# A nanobody against a DUF6876 domain-containing protein

The target was a DUF6876 domain-containing protein from Aetokthonos hydrillicola.

Target sequence: MSGAQEKKLKGMKMKLSDKASNLLLELRNFTGSETLFYIPPFKTFNYTEGVRYLAQEAGAYWLIQLIAGFQKDKRLKAKWEILLDFQLWKLTVNEDKTAVLCCEDGNYNVILSHKIEYTNFPLSEIELFCENQVLLLPTEH

Starting nanobody, numbered sequentially and not by an antibody scheme: QVQLQESGGGLVQAGGSLRLSCAASGSISGFYEMGWYRQAPGKQREFVAISHGKDTVEAGSVKGRFTISRDNAKNTVYLQMNSLEPEDTAVYYCNVKDRFRSYWGQGTQVTVSA

This is the structural model for those sequences.
Amino acid sequence: MSGAQEKKLKGMKMKLSDKASNLLLELRNFTGSETLFYIPPFKTFNYTEGVRYLAQEAGAYWLIQLIAGFQKDKRLKAKWEILLDFQLWKLTVNEDKTAVLCCEDGNYNVILSHKIEYTNFPLSEIELFCENQVLLLPTEH
Amino acid sequence: QVQLQESGGGLVQAGGSLRLSCAASGSISGFYEMGWYRQAPGKQREFVAISHGKDTVEAGSVKGRFTISRDNAKNTVYLQMNSLEPEDTAVYYCNVKDRFRSYWGQGTQVTVSA
């Protein structure tokens, strides 16, 4: 790889990081939510203004749908009294664009881990809270 | 509980360099985000740089001059500050976040003389 190719790759990385950088910085401005949204067909699962912003800017409505679908998963239902009150969802994106979506309780116990074959999610990781079937950013808690 | 120990501030001439360090200690399972903010007299605290997961972001006003890095084994975040300008004069604050809480250092003064 020549120096010209290396310089070109560095320029491409800065372009890709600018949008992701803005997303990461703007997420922290969401400290609460006046409005809750739902995503069909999940009528009893809602998300906040901050989560909506994340989904819009990251192209990540699929993440909301996936988490909503997991609300009926046997592993969550087995501990539903605790997990209805609080779930932590962590998406970790690997360099090869594979990812893992993990659900934990509030005590660092892993409830489930789901492999994602491909995502262009723009951040290397994100954590979301789910409380009483409302998905929210930690800053909105 | 988490305690933050900041170091590396001081007085430097314009064009000089400083390296800030902030070591976090206590009962922690790791931080998803560590970062630096600054506050000049009479101004609001402003973002300087953050490390979030594997991603880093530096503010546009310090682009190319400041570099954030972290050592997860030491729970320590660094800010390498090069080509310092008088406008960089401020109290620099370390911020770290675990899943539930945000922790702030007491700040370290950086003064850049003309």

The structures and binding changes described here were all predicted by computer, not measured.

## CDR2 and the target's helix

The first mutant combined I50E, G53N and V57H in CDR2, and it came out far behind the starting design in the prediction. In that parent, Ile50 and Val57 lay against the helix bearing the target's Ser21, Leu24 and Leu25, while Gly53 grazed the target's Ser124 and Glu125. The mutant could not be placed reliably. Charged or polar groups may have suited the leucines poorly, but no single substitution could be blamed.

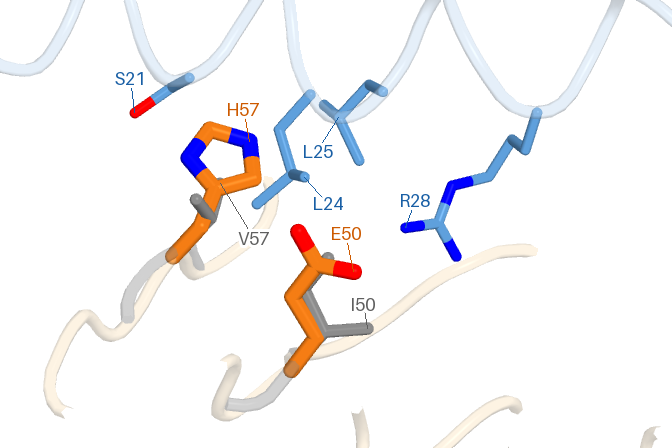
V57H and I50E laid onto the parent's pose, with old side chains in gray, new ones in orange, and the target's Ser21, Leu24, Leu25 and Arg28 in blue. Throughout, dashed lines are the polar contacts of just the one model drawn; the text follows the consensus of the predictions, so the two can differ.

## CDR1 and the target's Tyr108

S29T, in CDR1, left the modelled interaction about as strong as before. Ser29 had rested against the target's loop residue Tyr108, and Thr29 kept that contact while adding a hydrogen bond to it. Such a bond may gain little when it merely replaces one to water. The parent was retained.

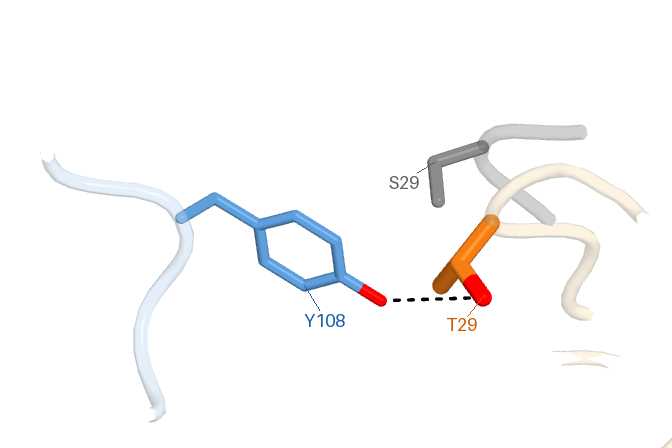
S29T beside the target's Tyr108.

## CDR2 between helix and strand

With V57H alone, the modelled interaction became much weaker. Val57 had sat against the target's Ser21 and Leu25, whereas the histidine mutant had no dependable pose. A larger, more polar ring probably fitted badly so close to the helix. This substitution was enough to account for the first mutant's result, although that did not show I50E or G53N to be harmless.

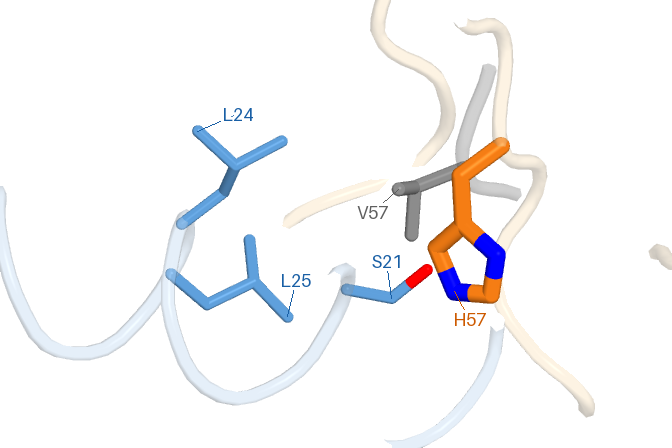
V57H with the target's Ser21, Leu24 and Leu25.

The CDR2 substitution G53A was computed to be neutral and was not kept. Where Gly53 had only brushed the target's Ser124 and Glu125, Ala53 settled against Glu125, a strand residue. There seemed to be room for a methyl group, but little reward for adding one.

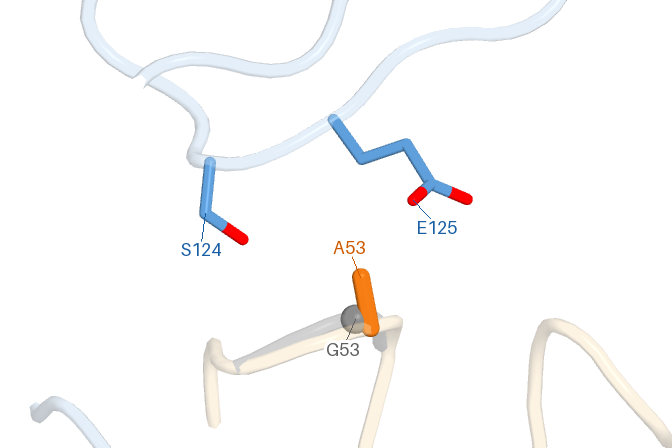
G53A next to the target's Ser124 and Glu125.

## The flank of CDR3

S102D finished level with the parent in the prediction. Neither Ser102 nor Asp102 made lasting contact with the target, so the new negative charge in CDR3 was presumably too remote to matter. Serine stayed.

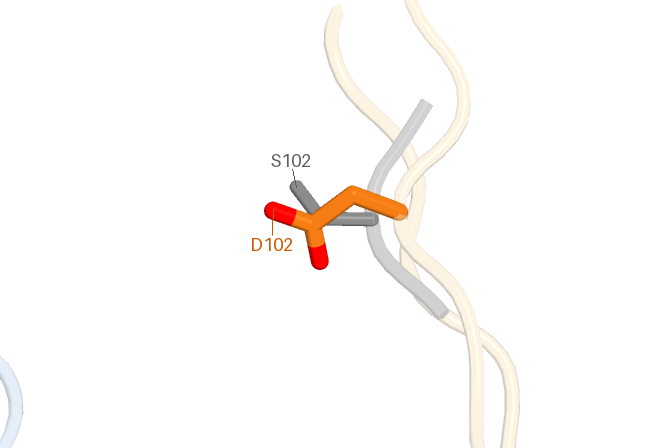
S102D, with no target residue near enough to be drawn.

## The CDRs around the target's Ser124 and Tyr108

Together, S29V in CDR1 and H52V and D55Y in CDR2 were computed to be highly unfavorable. In the parent, Ser29 touched the target's Tyr108, and His52 touched its Leu24 and hydrogen-bonded to its Glu125 backbone. Asp55 lay against the target's Leu123 and Ser124, bonding to both the backbone and the side chain of that serine. No trustworthy pose emerged for the mutant. Losing these polar contacts was a plausible cause, though the three effects could not be separated.

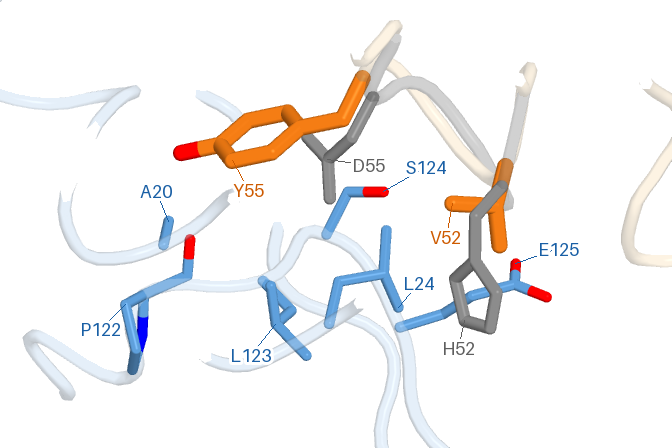
D55Y and H52V laid onto the parent's pose, near the target's Leu24, Leu123, Ser124 and Glu125.

A mutant carrying S29G, H52V and R99G, one in each CDR, came out about even in the prediction. Gly29 lost contact with the target's Tyr108. Removing the Arg99 side chain cost a salt bridge to the target's Glu104 and packing against its Leu88 and Tyr108.

The pose also shifted. Gly99 made a backbone hydrogen bond to the target's Glu127, while Val52 met its Leu24 and Glu125 and made a backbone bond to its Ser124. The binder's Ile50 left Leu24, but its Tyr32 gained packing on the target's Glu125 and Ile126 and a bond to the Glu127 backbone. These gains may have offset the losses, and the parent remained unchanged.

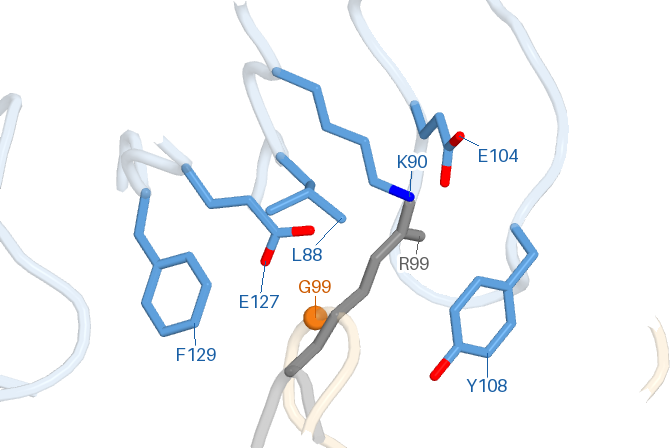
R99G among the target's Leu88, Glu104, Tyr108 and Glu127.

Combining Y32D in CDR1 with D55S and V57L in CDR2 made the modelled interaction far weaker. Tyr32 had only skimmed the target's Glu125 and Glu127, but an aspartate there could have been repelled by both. Ser55 might have fallen short of the target's Ser124, and Leu57 might have crowded the helix. Without a credible pose, these remained guesses.

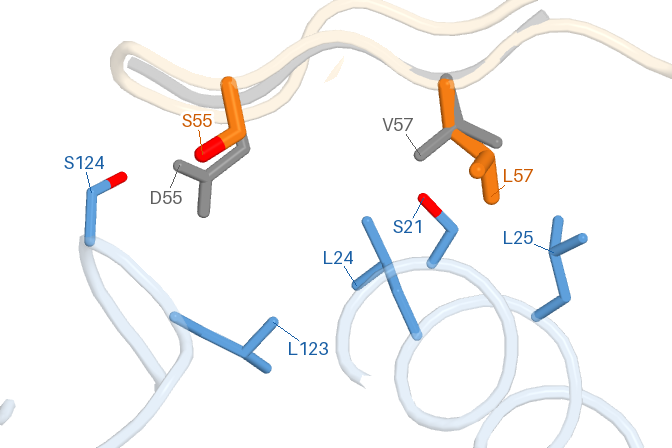
D55S and V57L laid onto the parent's pose, with the target's Ser21, Leu24, Leu25, Leu123 and Ser124.

## CDR2 across the helix and the adjoining loop

V57Y fell far behind the parent in the prediction. Valine's fit against the target's Ser21 and Leu25 gave way to an uncertain placement of the whole nanobody. Tyrosine and histidine had now each been damaging alone, suggesting that this spot had too little space for a ring.

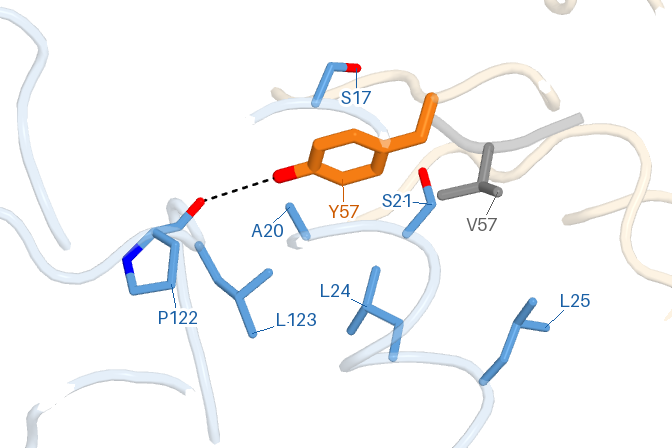
V57Y surrounded by the target's Ala20, Ser21, Leu24, Leu25 and Leu123.

On its own, D55S was computed to be strongly unfavorable. Asp55 had hydrogen-bonded to the target's Ser124, and with serine the nanobody found no convincing pose. A carboxylate can accept bonds from a backbone amide and a hydroxyl at once, an arrangement the shorter, neutral serine probably could not reproduce. D55S was therefore sufficient to explain the earlier mutant containing it, leaving Y32D and V57L unjudged.

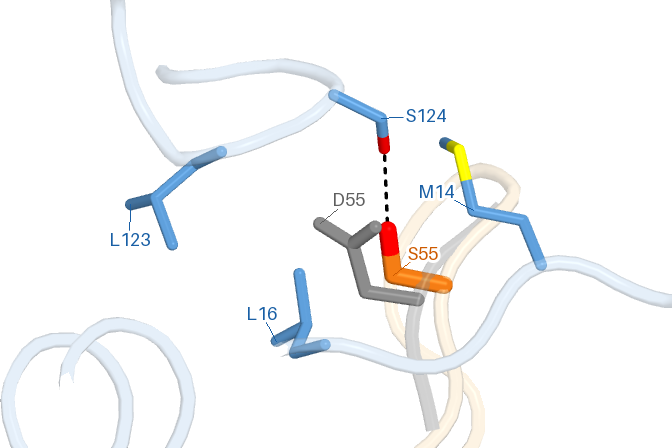
D55S near the target's Met14, Leu16, Leu123 and Ser124.

## CDR2 and CDR3 along the target's strands and loops

The modelled interaction weakened sharply when H52L and K54H in CDR2 were joined by R99V in CDR3. His52 had bonded to the target's Glu125 backbone, Lys54 had leaned on its Ser124 and bonded to it through the main chain, and Arg99 had paired with its Glu104. The mutant's position was unresolved. Removing positive charge near an acidic surface may have hurt, although the mutant with R99G had lost the same salt bridge at no net cost.

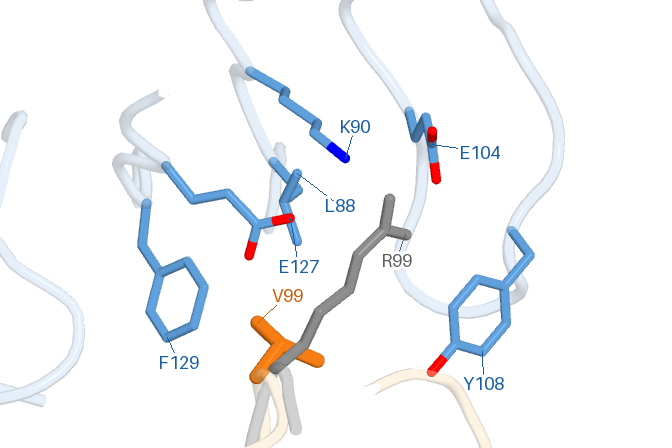
R99V laid onto the parent's pose, with the target's Leu88, Glu104, Tyr108 and Glu127.

With K54R, V57A and E58Y, all in CDR2, the modelled interaction grew stronger. Arg54 preserved lysine's contacts with the target's Ser124 and reached farther, packing and forming a salt bridge with its Glu95 and hydrogen-bonding to its Val93 backbone. Arginine's broad guanidinium group is well suited to serving several partners.

Ala57 touched the target's Leu24 as well as Ser21 and Leu25, perhaps because a smaller side chain let the helix sit closer. Tyr58 only grazed Ser21 and Leu25, where Glu58 had made no stable contact, and the binder's His52 gained packing on the target's Glu125. The credit could not be divided, and all three substitutions passed into the new parent.

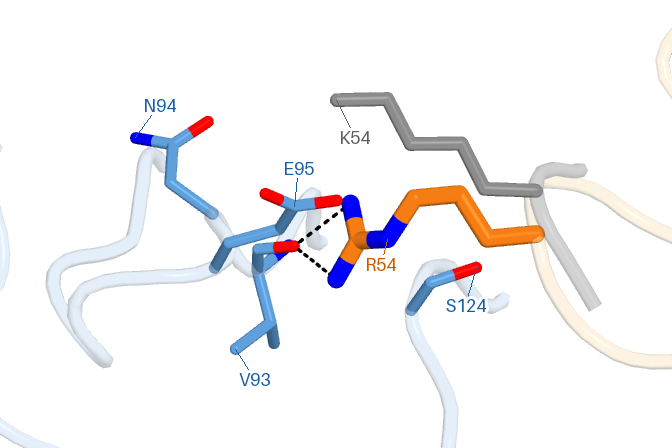
K54R with the target's Val93, Asn94, Glu95 and Ser124.

F100L, in CDR3, came out ahead of that parent in the prediction and was carried forward. Leu100 lay against the target's Phe86 and Phe129, just as Phe100 had, while the binder's Arg54 lost its packing on the target's Glu95. The contacts did not explain the gain, though a smaller hydrophobic side chain might have fitted those rings more easily.

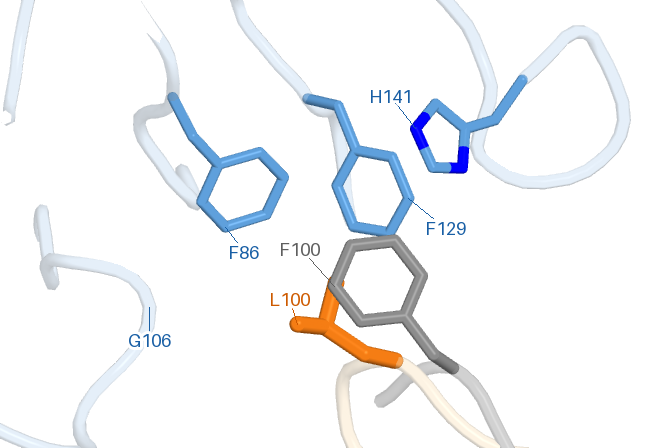
F100L beside the target's Phe86, Gly106, Phe129 and His141.

G53H and D55L in CDR2, together with R99L in CDR3, put the next mutant far behind in the prediction. It had no well-defined pose. Leucine side chains could supply neither Asp55's hydrogen bonds to the target's Ser124 nor Arg99's salt bridge to its Glu104, and histidine added bulk where Gly53 had hardly made contact. The D55S result made position 55 a likely contributor, without ruling out the others.

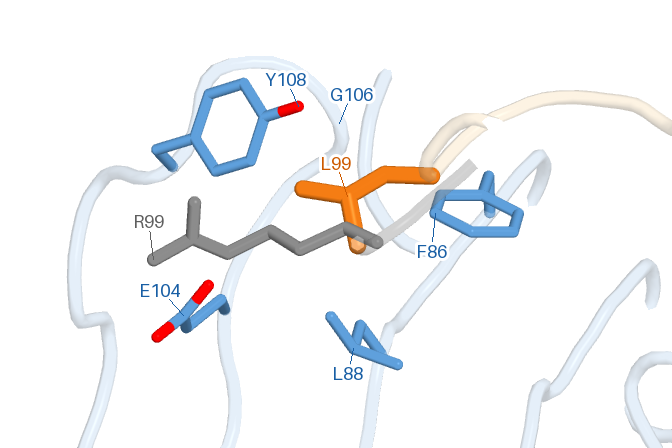
R99L among the target's Phe86, Leu88, Glu104 and Tyr108.

## CDR2 against the target's Ser124 and Glu125

D55Y by itself greatly weakened the modelled interaction. Asp55 had fitted against the target's Leu123 and Ser124, but the tyrosine mutant could not be positioned with any certainty. Since both a small and a large hydroxyl-bearing residue had fared badly, the site appeared to depend on aspartate's particular reach and hydrogen-bonding geometry.

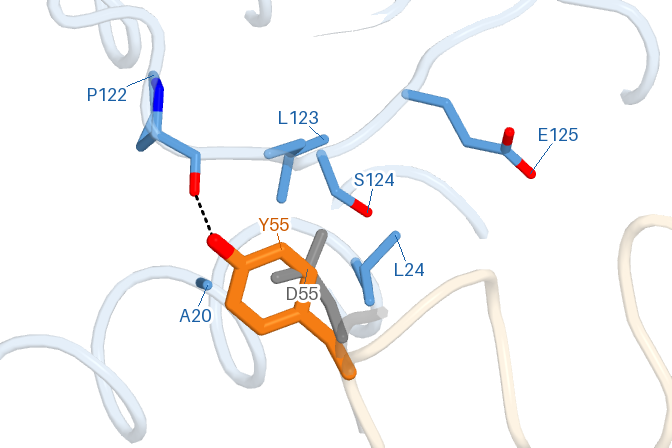
D55Y with the target's Ala20, Pro122, Leu123, Ser124 and Glu125.

G53M was computed to be very unfavorable. Met53 pressed against the target's Ser124 and Glu125, which glycine had scarcely reached. The binder's His52 gained a hydrogen bond to Glu125, and its Arg54 regained packing on the target's Glu95. However, the framework residues Tyr37 and Phe47 lost their packing on the target's Arg28, and His52 lost a bond to the target's Glu127. Unlike alanine, methionine may have been large enough to tilt the nanobody, adding local contacts at the expense of distant ones.

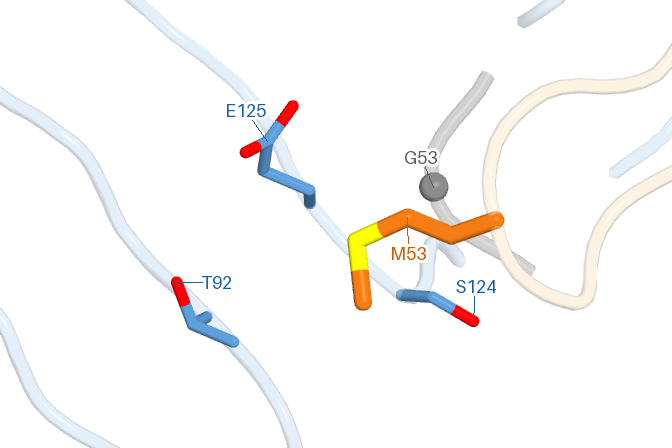
G53M next to the target's Thr92, Ser124 and Glu125.

H52V alone was computed to be favorable and was kept. Val52 retained histidine's packing on the target's Leu24 and Glu125 but gave up its hydrogen bonds to the Glu125 backbone and to Glu127. Meanwhile, the binder's Tyr32 gained packing on the target's Glu125 and Ile126, and Arg54 on its Glu95, although Tyr37 no longer packed against its Arg28. The compact valine may have made room for Tyr32, which had gained similar contacts in the mutant with S29G, H52V and R99G.

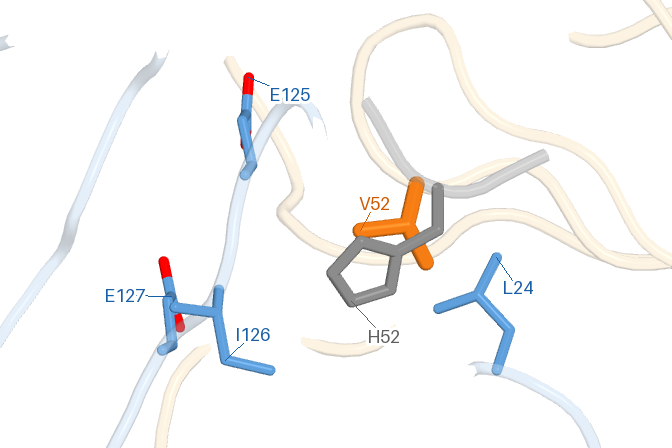
H52V with the target's Leu24, Glu125, Ile126 and Glu127.

## The interface as a whole

The best design carried H52V, K54R, V57A, E58Y and F100L. It came out far ahead of the starting nanobody in the prediction, with a confidently modelled interface.

Final sequence: QVQLQESGGGLVQAGGSLRLSCAASGSISGFYEMGWYRQAPGKQREFVAISVGRDTAYAGSVKGRFTISRDNAKNTVYLQMNSLEPEDTAVYYCNVKDRLRSYWGQGTQVTVSA

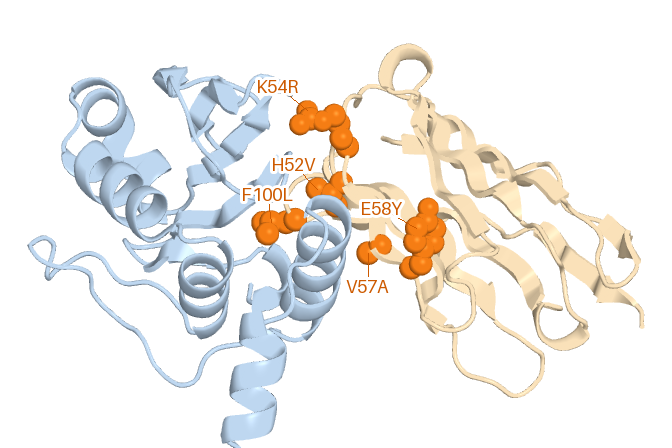
The whole final complex, with the target in pale blue, the binder in pale orange and the side chains that differ from the start as orange spheres.

The predictions favored a CDR2 with polar anchors set among compact side chains. The clearest preference was for Asp55, hydrogen-bonded to the target's Ser124. Valine suited position 52, against the target's Leu24 and Glu125, with the binder's Tyr32 lying along the nearby strand. Glycine or alanine served at position 53. A long, positive Arg54 reaching the target's Glu95 and a small Ala57 against the helix were favored as a set with Tyr58.

In CDR3, the predictions preferred leucine to phenylalanine at position 100, which ended up against the target's Phe129 and His141. Arg99 kept its salt bridge to the target's Glu104, though it was never changed alone. The binder's Glu33, Tyr37 and Phe47 held the target's Arg28 through a salt bridge, a hydrogen bond and packing, respectively, and were never varied.

The changes the predictions most clearly disfavored were exchanging Asp55 for serine or tyrosine, placing a ring at position 57, and filling position 53 with a side chain as long as methionine.